Mutating a nanobody against a DUF4864 protein

The starting design is a nanobody modelled against a DUF4864 domain-containing protein from Alphaproteobacteria. All structures and binding verdicts here come from computation, not experiment.

Target sequence: MQKINSFLKYSLIILFLSFKVEASVLSDKDEGDIINVVKLQLEAFQQDDFETAYSFASPIIKQIFKNADEFKRMVKSGYQAVYRPKSVNFGPVELIDGVPVLIVYLVDPDGIFVTATYTMQKQDNGEWLINGCILNKAVSDEI

Starting nanobody: QVQLQESGGGLVQAGGSLRLSCAASGNTSFIAIMGWYRQAPGKEREFVAAIFPGDITQYADSVKGRFTISRDNAKNTVYLQMNSLKPEDTAVYYCASIYYDYWGQGTQVTVSS

Numbering is sequential along each chain. The nanobody's CDR2, nearby framework and Ile98 cover a helical patch around target Ile60, Ile61 and Ile64, while CDR1 and the rest of CDR3 meet strands bearing target Thr119 and Ile134. Mutations are always in the nanobody, and each variant is compared with the parent sequence, the best design so far.

1. Ser29 grazes target Ile134, and Ile98 rests on target Ile60, Ile61 and Ile64. Is S29V/I98L predicted to enhance affinity, reduce it or be neutral? It reduces predicted affinity sharply. Val29 packs against Ile134, but Leu98 only brushes target Ile64 and Asn131. The lost helix packing is a plausible cause, though neither mutation is tested alone.

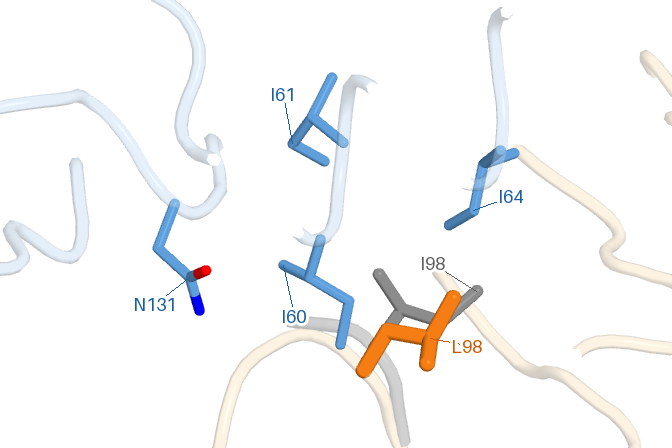
I98L near target Ile60, Ile61, Ile64 and Asn131, with the old side chain gray, the new one orange and target residues blue. Only one of the repeated predictions is pictured each time, with dashes for its possible hydrogen bonds; the text follows the consensus of the predictions, so the two can differ.

2. Asp101 hydrogen-bonds to target Gln121. Does D101L make the binder stickier? No, it is predicted to be about equally sticky, and is not kept. Leu101 lies against target Ile60, Gln121 and Asn131, so new packing may offset the lost bond.

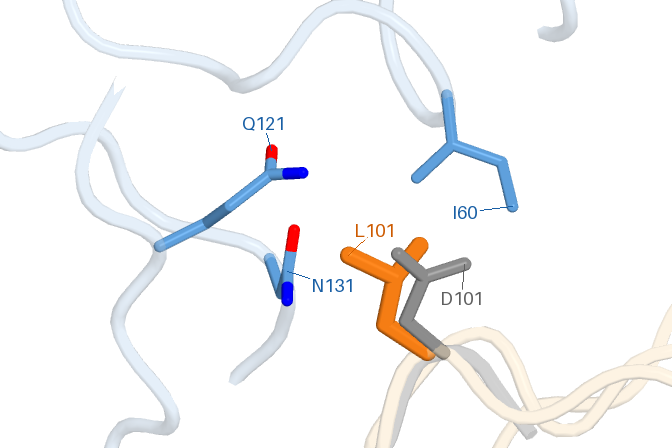
D101L beside target Ile60, Gln121 and Asn131.

3. Ile33 sits against target Gly132. What is the expected effect of I33L? Binding is expected to diminish greatly, and the model finds no reliable placement for the nanobody. Leucine is the same size but branches farther out, which may fit poorly against the exposed backbone of a glycine.

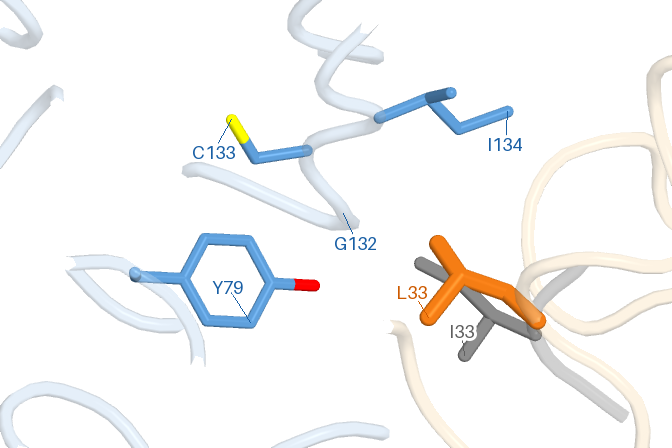
I33L with target Tyr79, Gly132, Cys133 and Ile134.

4. Consider I98V, which trims the side chain covering target Ile60, Ile61 and Ile64. Does it raise, lower or preserve binding? It lowers predicted binding steeply, leaving the docking uncertain. Since valine retains the branching, isoleucine's extra carbon probably helps fill this hydrophobic patch.

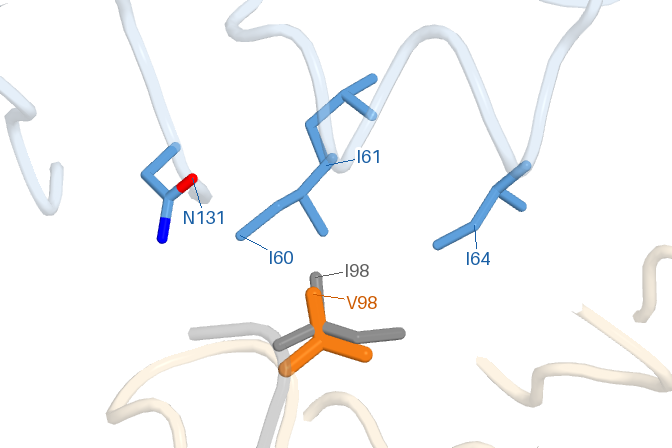
I98V near target Ile60, Ile61, Ile64 and Asn131.

5. Tyr99 lies across target Thr117, Thr119 and Gly132 through Ile134, hydrogen-bonding to the first two. Is Y99A a gain, a loss or neutral? It is a predicted gain and becomes the parent sequence. Ala99 touches Ile134, and its backbone bonds to target Thr119 and Asn131. Nanobody Phe30 now reaches target Ile96 and Asp97, although some contacts elsewhere disappear. Removing the ring may let the loops settle more comfortably against the strands.

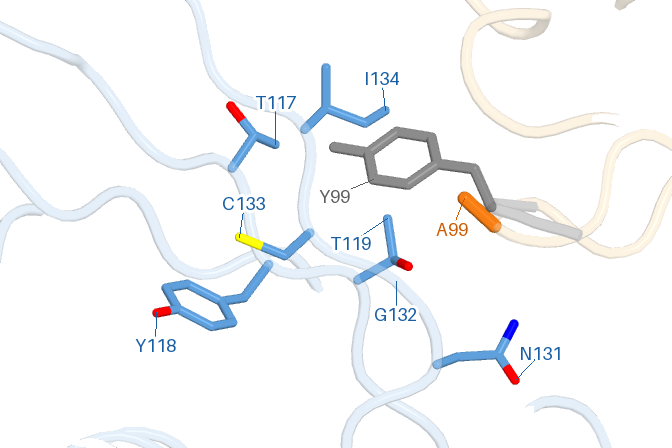
Y99A facing target Thr117 through Thr119 and Asn131 through Ile134.

6. In this parent, Ile33 and Pro53 lightly touch target Tyr79, and Ile33 also skims target Gly132 through Ile134. Would I33R/P53S strengthen the grip? No, the predicted grip is far weaker, with no trustworthy bound arrangement. Arginine may be too long here, or serine may loosen CDR2; their effects cannot be separated.

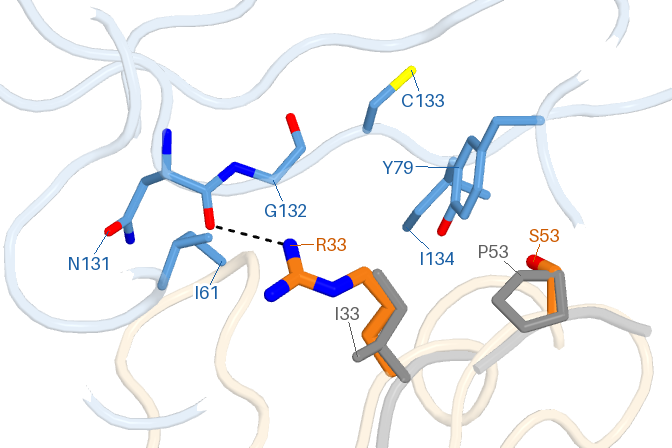
I33R/P53S near target Ile61, Tyr79 and Asn131 through Ile134.

7. Gln58 packs on target Ile64 and Phe65 and hydrogen-bonds to Glu70, Arg73 and the Ile64 backbone. Ile98 contacts target Ile60, Ile64 and Asn131. How would you classify Q58E/I98F? It is strongly affinity-reducing in the model. Phe98 keeps its predecessor's contacts, whereas Glu58 loses the hydrogen bonds and puts a negative charge beside target Glu70. Repulsion is a likely contributor, though the bulkier Phe98 could also matter.

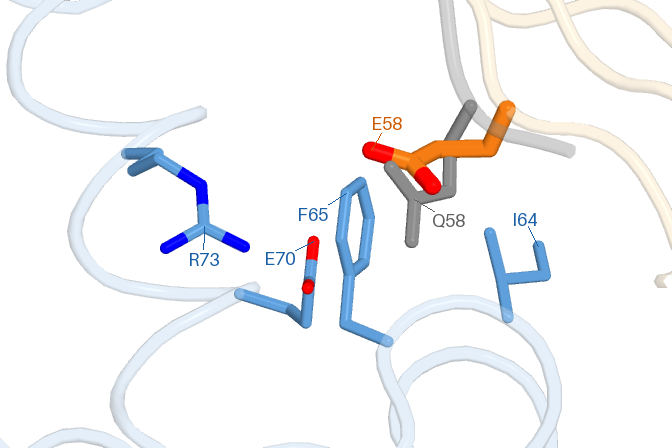
Q58E among target Ile64, Phe65, Glu70 and Arg73.

8. Phe52 nestles against target Ile64 and Phe65. Does F52I make the binder stickier? No, it is predicted to be much less sticky. Ile52 leaves both partners and touches target Met74, suggesting that the ring provides reach a shorter hydrophobic side chain lacks.

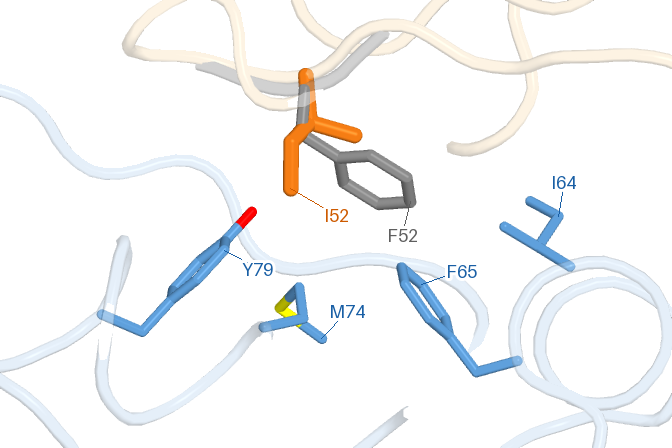
F52I with target Ile64, Phe65, Met74 and Tyr79.

9. Ala32 packs against target Ile134, and Tyr102 hydrogen-bonds to target Asp97. What should A32L/Y102F do to binding? It is expected to diminish it greatly. Both new residues make only glancing contact with those partners. Leucine may be too large to sit close, and phenylalanine lacks the bonding hydroxyl, but neither effect is isolated.

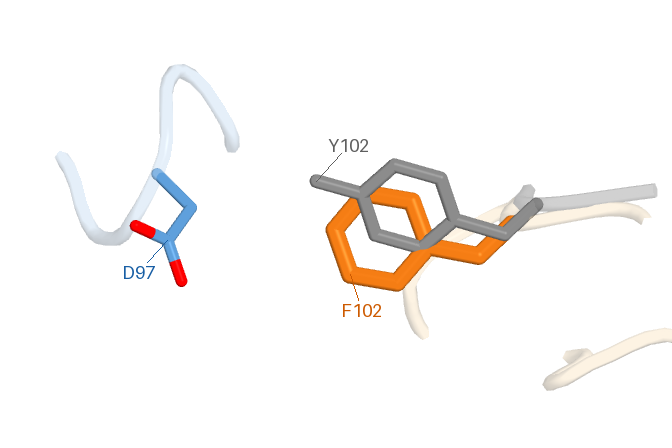
Y102F beside target Asp97.

10. Consider P53R/Q58N, where Pro53 grazes target Tyr79 and Gln58 bonds to target Ile64, Glu70 and Arg73. Is binding raised, lowered or preserved? Predicted binding is roughly preserved, and the parent stays. Arg53 bonds to the backbone of target Gly78 and packs on Leu135. Asn58 retains the Ile64 and Glu70 bonds but loses Arg73, so gains and losses may cancel.

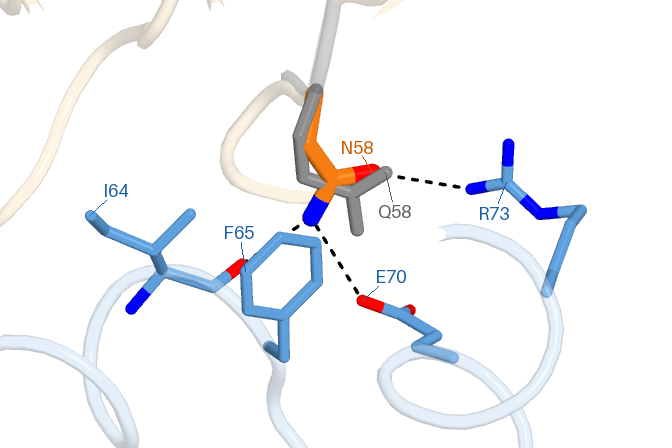
Q58N among target Ile64, Phe65, Glu70 and Arg73.

11. Ala50 lies against target Ile64. Is A50H a gain, a loss or neutral? It is a large predicted loss, and no convincing complex emerges. A spot where a methyl group already reaches the target probably has no room for a polar ring.

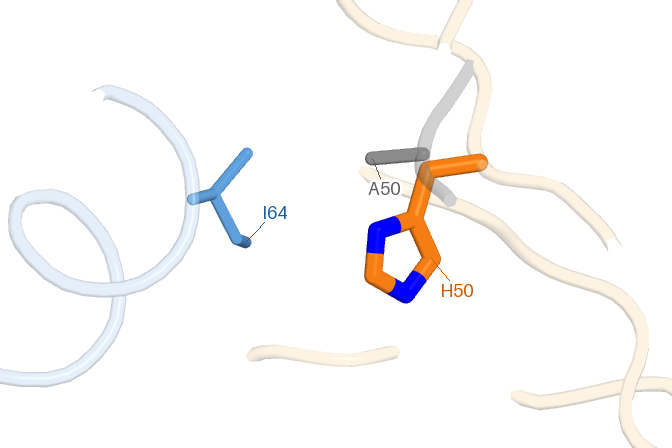
A50H facing target Ile64.

12. Ile56 leans on target Ser77. Would I56V strengthen the grip? Yes, it strengthens predicted binding and joins Y99A in the parent sequence. Val56 touches target Met74 as well as Ser77, and nanobody Phe52 regains target Ile61, though two contacts elsewhere are lost. The shorter side chain may let CDR2 sit closer to the helices.

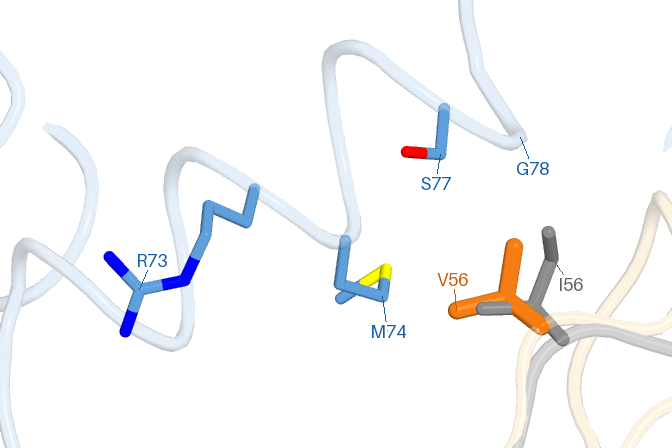
I56V near target Arg73, Met74, Ser77 and Gly78.

13. Ile33 now packs on target Gly132, and Pro53 on target Tyr79. How would you classify I33E/P53N? It is predicted to be affinity-enhancing, and both mutations are carried forward. Glu33 still touches Gly132 and adds hydrogen bonds to Tyr79 and the backbone of target Cys133. Asn53 bonds to the backbone of target Gly78, uses its own backbone to bond to Tyr79, and packs on Tyr79 and Leu135. This region seems to reward polar partners that the old side chains could not supply, although the credit belongs to the pair.

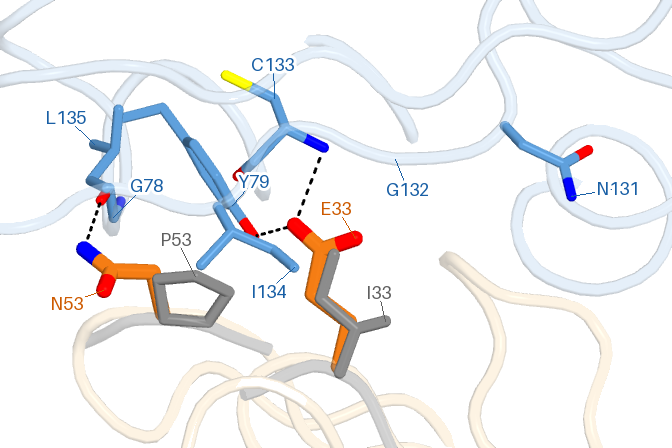
I33E/P53N with target Gly78, Tyr79 and Asn131 through Leu135.

14. Ser29 rests on target Ile134. Does S29Y make the binder stickier? No, predicted stickiness is about the same, and serine stays. Tyr29 touches the same residue and gains no other partner, suggesting that the ring adds little useful packing.

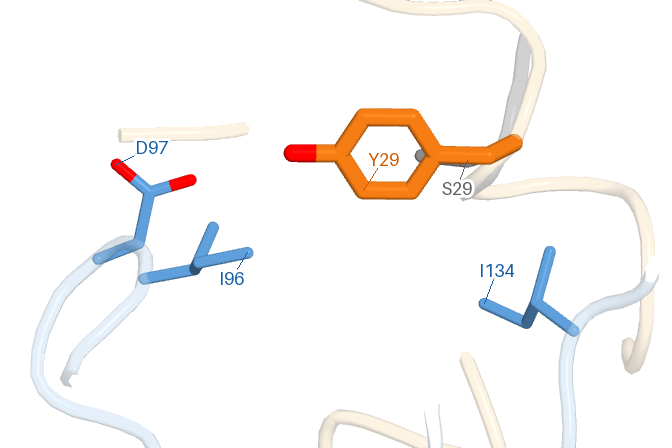
S29Y near target Ile96, Asp97 and Ile134.

15. Tyr100 covers target Val99, Thr119 and Ile134, while Tyr102 bonds to the backbone of target Asp97. What is the expected effect of Y100F/Y102R? Little change is expected, so the parent stands. Phe100 keeps its packing and adds target Ile96, while Arg102 only brushes Asp97. Either the lost bond matters little or the new packing compensates, which hints that Leu32 contributed to the drop in variant 9.

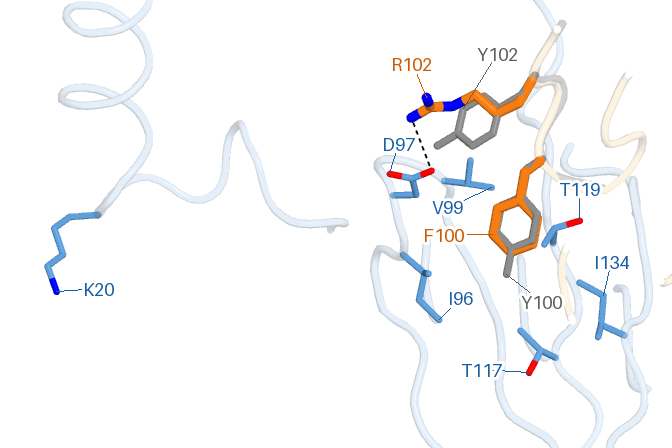
Y100F/Y102R with target Lys20, Ile96, Asp97, Val99, Thr117, Thr119 and Ile134.

The best design overall is I33E/P53N/I56V/Y99A, with a confidently modelled interface and far better predicted binding than the start.

Final sequence: QVQLQESGGGLVQAGGSLRLSCAASGNTSFIAEMGWYRQAPGKEREFVAAIFNGDVTQYADSVKGRFTISRDNAKNTVYLQMNSLKPEDTAVYYCASIAYDYWGQGTQVTVSS

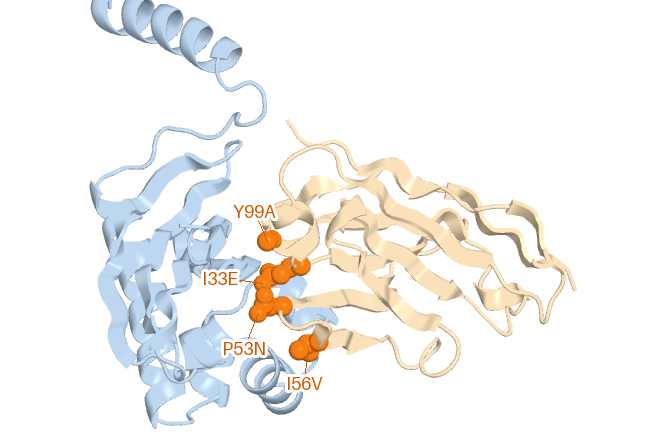
The final complex, with the target pale blue, the binder pale orange and side chains that differ from the start as orange spheres.

Against the target's hydrophobic patch at Ile60, Ile61, Ile64 and Phe65, the predictions favor closely fitted side chains: a small Ala50, an aromatic Phe52 and isoleucine at 98. Nearby, they favor valine at binder position 56 and a neutral amide at 58, facing target Glu70. Along the target's strands, they favor alanine at binder position 99, with its backbone bonded to target Thr119, and an aromatic ring at 100. Around target Gly78, Tyr79 and Cys133, they favor the hydrogen-bonding pair Glu33 and Asn53.

Binder positions 29 and 101 each tolerate a larger side chain. The predictions argue against bulk at 50, leucine at 33, valine at 98 and isoleucine at 52. Less certainly, because these mutations appear only in pairs, they also discourage leucine at 32, arginine at 33, leucine or phenylalanine at 98, and a negative charge at 58.